# Editing a nanobody against a Deinococcus PRC-barrel protein

The starting design is a nanobody modelled with all three CDR loops and part of its framework against the target, a PRC-barrel domain-containing protein from Deinococcus. All structures and binding effects here are computed, not measured.

Target sequence: MTQHDDNSPDLLEKLGDSNMMLSDPSDDVRGRKVVDTHGEMLGHVSALFIDKQGRKVRFLQVGAGGFLGLGEREFLVPIEDVSSTTRAEVHINHSRDHVIAAPPFDPELTTKYDREFFDPYYGYYGLAPYWAGRY

Starting nanobody: QVQLQESGGGLVQPGGSLRLSCAASGSGVRIDAMGWYRQAPGKQREQVATIASSGVTYYADSVKGRFTISRDNAKNTVYLQMNSLKPEDTAVYYCNAPWFTDDGRLRESWGQGTQVTVSS

The two are predicted to dock like this:
């Protein structure tokens, strides 16, 4: 017998789109410079996608060319790719070219941030999805 | 500035093959990735395949197993080998290259496009 205890798809939500707050406020890295594994700048954290159940960050949205928070392209980076953070910077475990070549993301065209939307990113980064249990 | 020139499009029967080429030229910029997009009449432009300077690739699901992207970094040229072509692959194919300016801005260059037509 299959039990159904989920009333909706397991959606991620942008921090700030509702009253939801992070379980650890120090995880709010919005605005910080994103630096790749070679020390090169990719852009700035323009948004955070959070897991409603745990109120944890699952993806960074990174705006490339990030001037005053504006970028010409947006990219998604899973939180598992973050190696360290400082007050000014977020360091990731892949090169800038790896992030730029990832599955396309257009926030103007994306209407639903569900499991099907994020699955290709986990595949691309070689990671198990957070909904699969362990990370 | 980065300029892109595509070649290799044409008319082919279903099941056939084509190879597209895109050469990038421009003064002094590093090209971090190159890729192919396509646009069929009445549809939005969609990503087909991307390759990073490191060699890592991404393919749209609709072309996985049939198309192969490759890159010659010495020539700043990307290739798209298209096998087992289907009528739904009919589109204008555009080369794309994102690149960073010296002041850290991301720019994108696009080719003029090359027509691929798959019909019996």
């Amino acid at each position: 017998m299959t039990q159904h205890d989920d009333n909706s798809p397991d959606l991620l939500e942008k921090l700030g789109d509702s009253n939801m707050m992070l379980s650890d406020p120090s995880d709010d890295v919005r605005g910080r410079k994103v630096v790749d594994t070679h020390g090169e700048m990719l852009g700035h954290v323009s948004a955070l996608f959070i897991d409603k159940q745990g109120r944890k960050v699952r993806f960074l949205q990174v705006g490339a060319g990030g001037f005053l928070g504006l970028g010409e392209r947006e990219f998604l980076v899973p939180i598992e790719d973050v190696s360290s953070t400082t007050r000014a910077e977020v360091h990731i475990n892949h090169s800038r070219d790896h992030v730029i070549a990832a599955p396309p993301f257009d926030p103007e065209l994306t209407t639903k941030y569900d499991r099907e939307f994020f699955d290709p990113y986990y595949g691309y980064y070689g990671l198990a999805p957070y909904w699969a249990g362990r990370y | 500035q980065v300029q892109l020139q595509e070649s290799g499009g044409g008319l082919v029967q279903p099941g056939g093959s084509l190879r597209l080429s895109c050469a990038a030229s421009g003064s002094g910029v590093r090209i971090d990735a190159m890729g192919w997009y396509r646009q069929a009449p009445g549809k939005q432009r969609e990503q087909v395949a991307t390759i990073a300077s490191s060699g890592v690739t991404y393919y749209a699901d609709s072309v996985k197993g049939r198309f192969t992207i490759s890159r010659d970094n010495a020539k700043n040229t990307v290739y798209l080998q298209m096998n087992s072509l289907k009528p739904e692959d009919t589109a204008v194919y555009y080369c794309n290259a994102p690149w960073f300016t010296d002041d850290g801005r991301l720019r994108e260059s696009w080719g003029q496009g090359t027509q691929v037509t798959v019909s019996s």

Numbering runs sequentially along each chain, not by an antibody scheme. CDR1 and CDR2 meet the target helix spanning Arg96 to Ala101, and CDR2 extends to the prolines beyond it. CDR3 touches the same helix and reaches strand residues Ala64, Arg73 and Phe75 of the target. Each step edits the parent sequence, meaning the best design so far.

## Asp32 to Ser

Problem: What is your call on Asp32 to Ser in CDR1: keep, cut, or indifferent?

Solution: Cut; predicted binding worsens sharply. Asp32 forms a salt bridge with target Arg96 and rests against target Asp97. The variant cannot be placed reliably, perhaps because short, neutral serine loses the charge pairing with nothing to compensate.

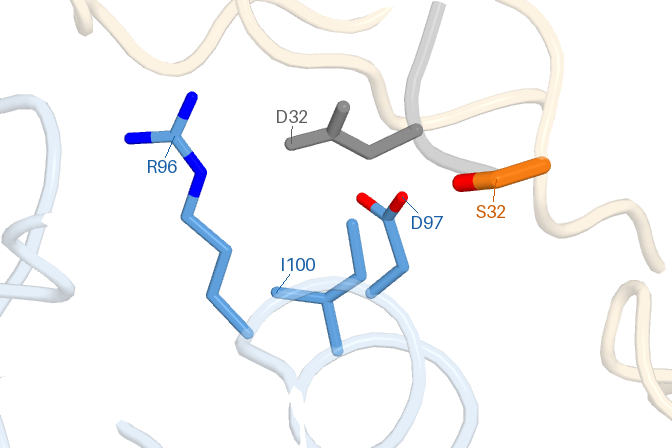
Asp32 to Ser, with the old side chain gray, the new one orange, and target Arg96, Asp97 and Ile100 blue. Only one of the repeated predictions is pictured each time, with dashes for its possible hydrogen bonds; the discussion ignores those that don't recur across predictions.

## Tyr58 to Asn

Problem: What does Tyr58 to Asn in CDR2 do to predicted binding?

Solution: Decline, and a steep one. Tyr58 lies against target Pro103, Pro104 and Tyr124, whereas the variant has no dependable pose. Aromatic rings stack well on prolines, and a small amide probably cannot cover this patch.

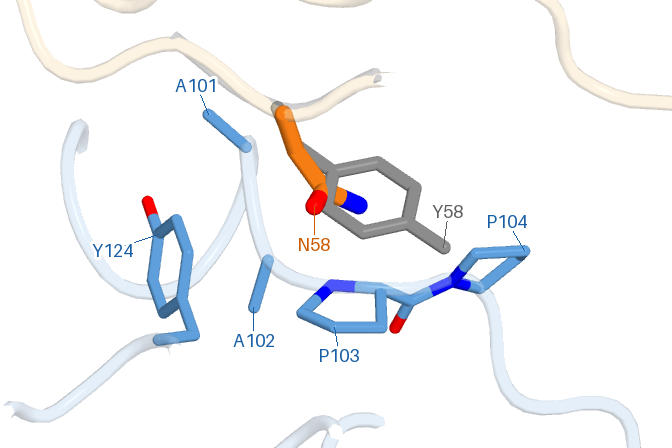
Tyr58 to Asn, overlaid on the earlier pose, near target Pro103, Pro104 and Tyr124.

## Thr50 to Ile

Problem: Would Thr50 to Ile in CDR2 bind better or worse than the parent sequence?

Solution: Far worse, by prediction. Thr50 sits against target Ala101, and with isoleucine the binding arrangement becomes uncertain. The extra bulk may not fit, or the lost hydroxyl may matter.

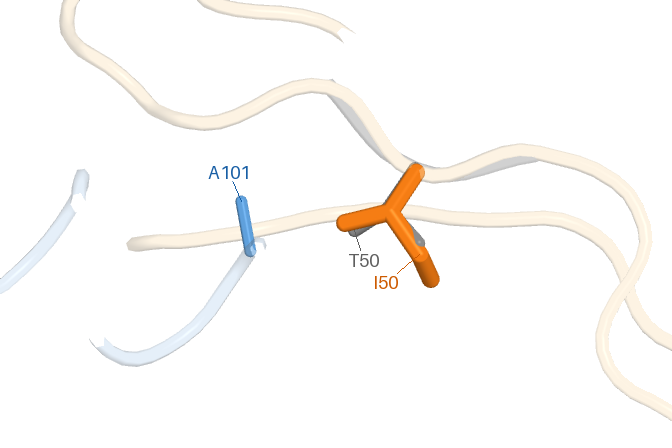
Thr50 to Ile, overlaid on the earlier pose, near target Ala101.

## Glu108 to Gln

Problem: Keep, cut, or indifferent on Glu108 to Gln in CDR3?

Solution: Cut; modelled binding is much weaker. Glu108 lies along target Arg73 and forms a salt bridge with it, while the variant yields no convincing complex. Glutamine is similar in size but neutral, which suggests that the charge matters.

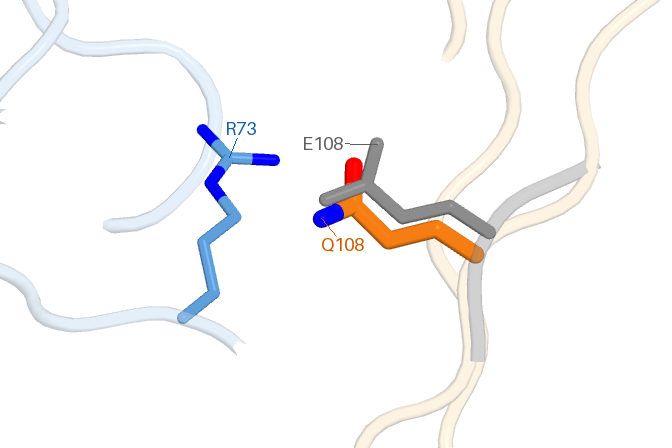
Glu108 to Gln beside target Arg73.

## Leu106 to Phe

Problem: Which word describes the predicted binding effect of Leu106 to Phe in CDR3?

Solution: Improvement, so the edit joins the parent sequence. Leucine touches target Ala64, Arg73 and Phe75; phenylalanine retains these and adds target Gly65. Its broad ring plausibly covers more of the surface left open by the small alanine and glycine.

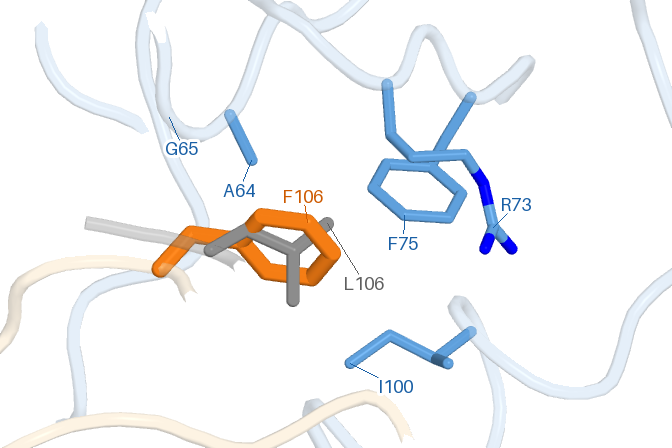
Leu106 to Phe among target Ala64, Gly65, Arg73, Phe75 and Ile100.

## Ser54 to Tyr

Problem: Does Ser54 to Tyr in CDR2 bind better or worse than the parent sequence?

Solution: Much worse, as computed. Ser54 hydrogen-bonds to target Asp97 through both backbone and side chain. The variant finds no reliable placement, possibly because tyrosine holds its hydroxyl too far out and crowds the site.

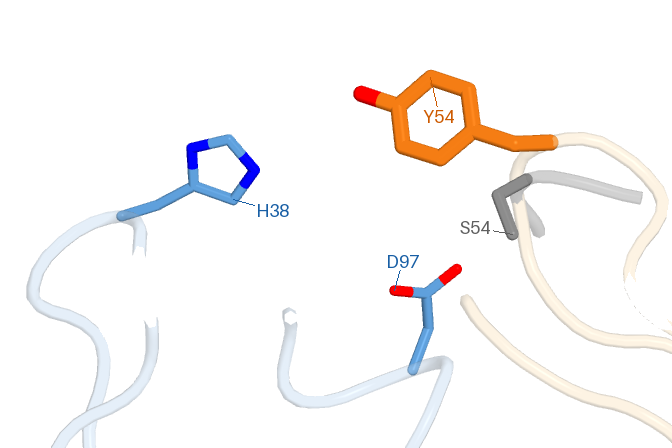
Ser54 to Tyr, overlaid on the earlier pose, near target His38 and Asp97.

## Glu108 to Arg

Problem: Make a call on Glu108 to Arg in CDR3: keep, cut, or indifferent?

Solution: Cut; expected binding falls steeply. The edit replaces the salt-bridge partner of target Arg73 with another positive charge. No trustworthy pose emerges, and repulsion may compound the loss of the acid.

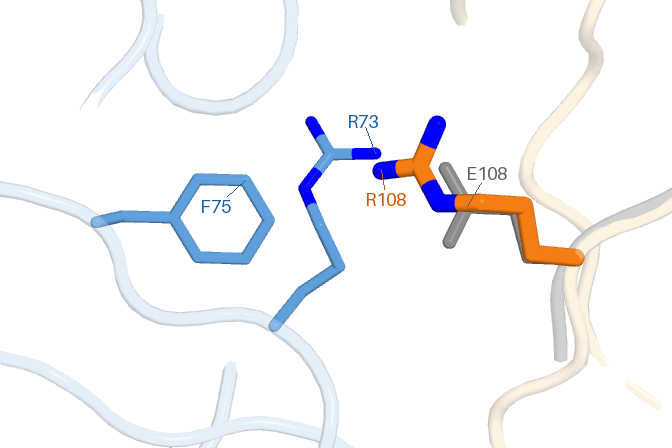
Glu108 to Arg, overlaid on the earlier pose, near target Arg73 and Phe75.

## Ser54 to Thr

Problem: How does Ser54 to Thr in CDR2 affect modelled binding?

Solution: Decline, by a wide margin. Threonine only grazes target Asp97, losing serine's hydrogen bonds, although binder Ala33 gains contact with target Ala101. The hydroxyl remains, so the added methyl branch probably disturbs the bonding geometry.

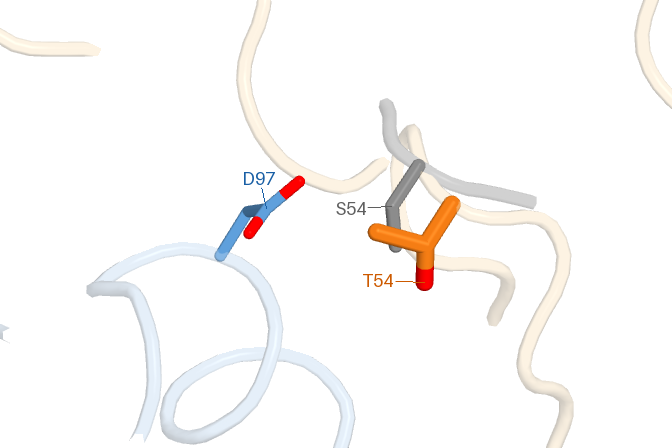
Ser54 to Thr beside target Asp97.

## Phe100 to Tyr

Problem: Would Phe100 to Tyr in CDR3 bind better or worse than the parent sequence?

Solution: Far worse, the prediction says. Binder Phe100 nestles against target Leu42, Arg96 and Ile100, but the variant's position is unresolved. The added hydroxyl may lack room or a hydrogen-bond partner in this largely nonpolar spot.

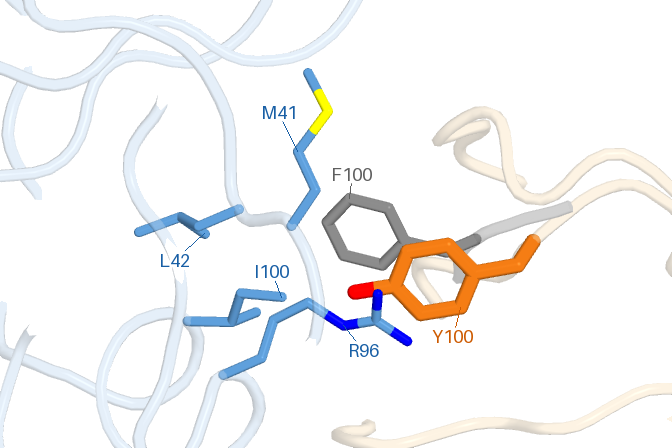
Phe100 to Tyr, overlaid on the earlier pose, near target Leu42, Arg96 and Ile100.

## Gly104 to Tyr

Problem: Keep, cut, or indifferent on Gly104 to Tyr in CDR3?

Solution: Cut; computed binding drops heavily. Glycine just brushes target Met41, and tyrosine gives no credible arrangement. So faint a contact explains little, though the ring may be too bulky here.

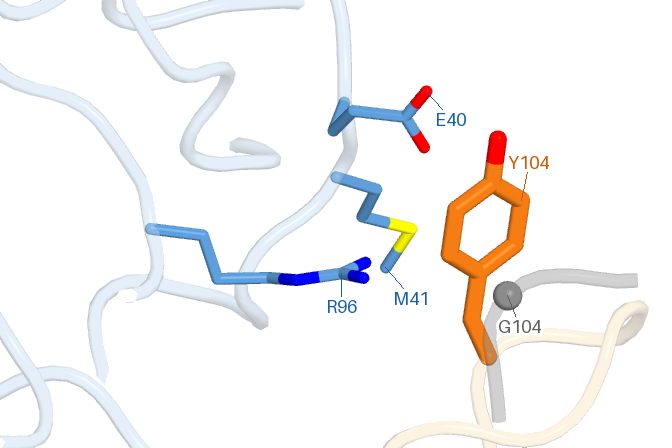
Gly104 to Tyr beside target Glu40, Met41 and Arg96.

## Gly104 to Asp

Problem: Which word sums up the predicted binding effect of Gly104 to Asp in CDR3?

Solution: Improvement, and the edit is carried forward. Aspartate settles against target Met41, which glycine hardly reaches. Binder Asp32 also gains contact with target Ile100, and binder Phe100 with target Ala64. Closer packing may explain the gain, and an acid should suit nearby target Arg96.

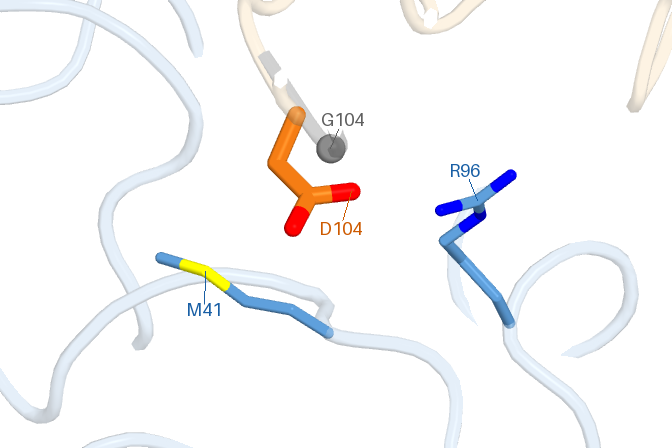
Gly104 to Asp beside target Met41 and Arg96.

## Val56 to Ala

Problem: Does Val56 to Ala in CDR2 bind better or worse than the parent sequence?

Solution: Worse, as modelled. Valine fits against target His98 and Tyr124, while alanine scarcely reaches either. Trimming the branched side chain probably leaves a gap beside these rings.

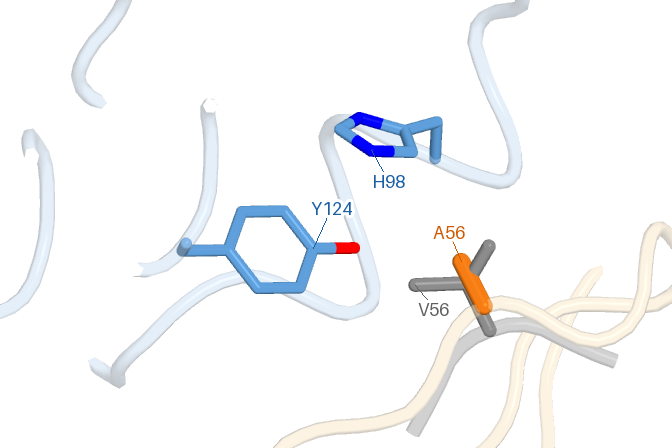
Val56 to Ala beside target His98 and Tyr124.

## Phe100 to Leu

Problem: What is your call on Phe100 to Leu in CDR3: keep, cut, or indifferent?

Solution: Cut; predicted binding is far weaker. Binder Phe100 now contacts target Leu42, Ala64, Arg96 and Ile100, and the variant cannot be positioned with confidence. Leucine is also hydrophobic, so the ring's size and flatness seem to matter.

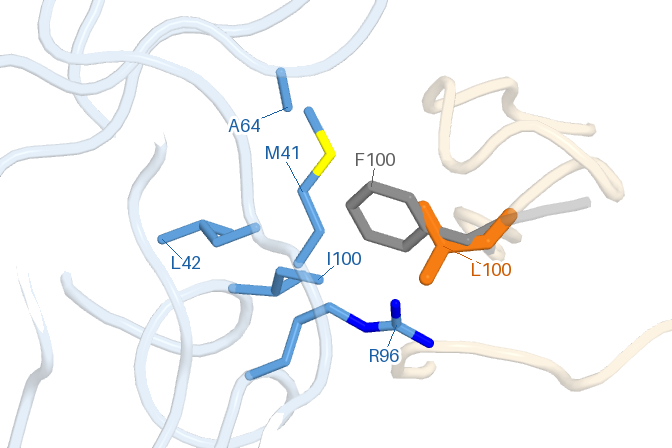
Phe100 to Leu, overlaid on the earlier pose, near target Leu42, Ala64, Arg96 and Ile100.

## Ser54 to Trp

Problem: What does Ser54 to Trp in CDR2 do to computed binding?

Solution: Decline, a large one. Tryptophan replaces the serine that hydrogen-bonds to target Asp97, and no clear pose results. Like tyrosine and threonine, it probably brings more bulk than this close approach allows.

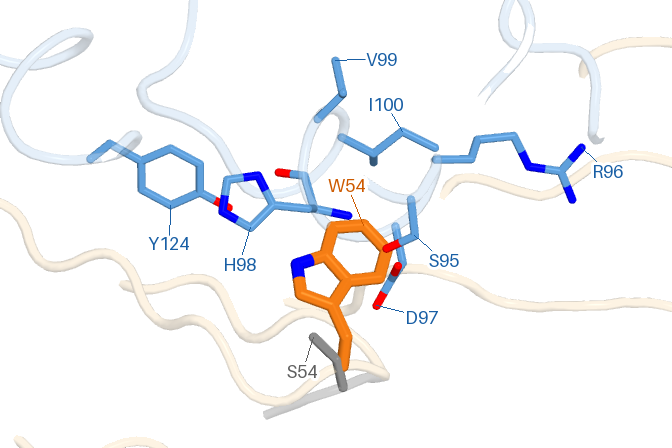
Ser54 to Trp, overlaid on the earlier pose, near target Ser95 through Ile100 and Tyr124.

## Pro98 to Met

Problem: Would Pro98 to Met in CDR3 bind better or worse than the parent sequence?

Solution: Better, by prediction, and the edit stays. Methionine touches target Ile100 as proline does, and binder Phe106 now reaches it too. Meanwhile, binder Asp32 loses its salt bridge to target Arg96 and its contact with target Ile100, and binder Phe100 leaves target Ala64. Removing proline's rigid ring may let the loop settle better, but the contacts alone do not explain the gain.

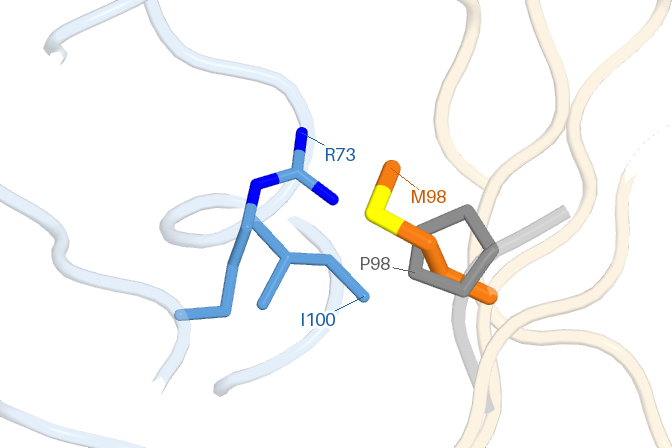
Pro98 to Met beside target Arg73 and Ile100.

## Phe106 to His

Problem: Keep, cut, or indifferent on Phe106 to His in CDR3?

Solution: Cut; modelled binding worsens greatly. Phenylalanine contacts target Ala64, Arg73, Phe75 and Ile100, whereas histidine retains only Arg73. Binder Asp104 loses the salt bridge it makes with target Arg96 in the parent sequence, and binder Val56 parts from target Tyr124. Binder Ser54 gains packing against target Asp97, but binder Asp32 trades its packing there for a close approach of like charges. The smaller, more polar ring appears to suit the patch poorly and unsettle the wider interface.

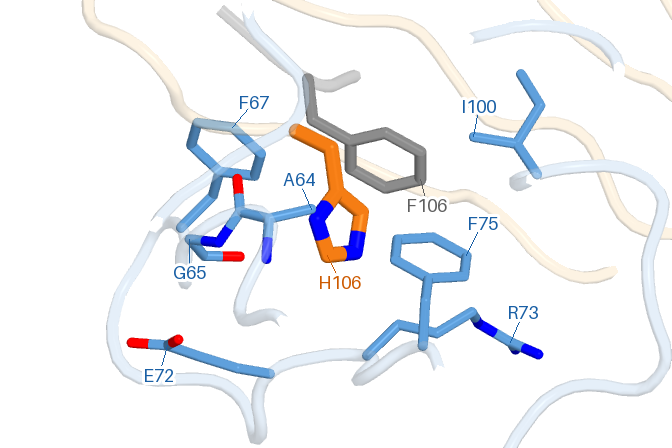
Phe106 to His among target Ala64, Arg73, Phe75 and Ile100.

## The resulting design

The best design combines Leu106 to Phe, Gly104 to Asp and Pro98 to Met. It is predicted to bind far better than the start, with a confidently modelled interface.

Final nanobody: QVQLQESGGGLVQPGGSLRLSCAASGSGVRIDAMGWYRQAPGKQREQVATIASSGVTYYADSVKGRFTISRDNAKNTVYLQMNSLKPEDTAVYYCNAMWFTDDDRFRESWGQGTQVTVSS

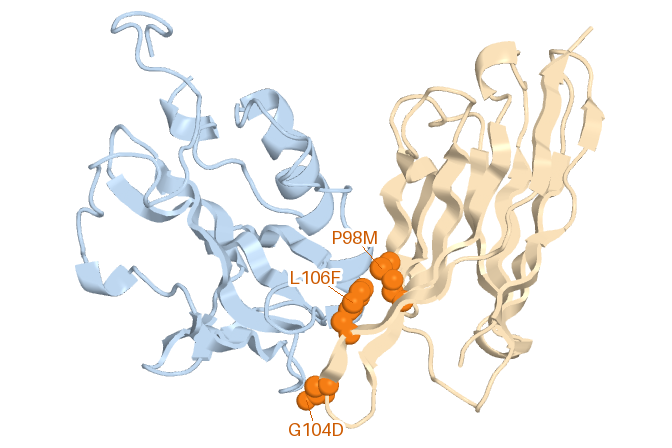
The whole final complex, with the target pale blue, the binder pale orange and the side chains that differ from the start as orange spheres.

## What this target wants

The predictions favor hydrophobic CDR3 side chains around target Ile100: Met98, Phe100 and Phe106. Binder position 100 prefers phenylalanine to tyrosine or leucine, and position 106 prefers it to leucine and especially histidine.

They also favor acids facing the target's arginines, with binder Glu108 at target Arg73 and binder Asp104 at target Arg96. Avoid glutamine or arginine at binder position 108 and tyrosine at 104. Binder Asp32 is preferred to serine in the starting design, although its salt bridge is absent from the final one.

In CDR2, the predictions favor a small Ser54 hydrogen-bonding to target Asp97, where even threonine is costly. Binder Val56 supplies nonpolar bulk against target His98 and Tyr124, and binder Tyr58 an aromatic face for target Pro103 and Pro104. Avoid shrinking either, and keep threonine over isoleucine at binder position 50, opposite target Ala101.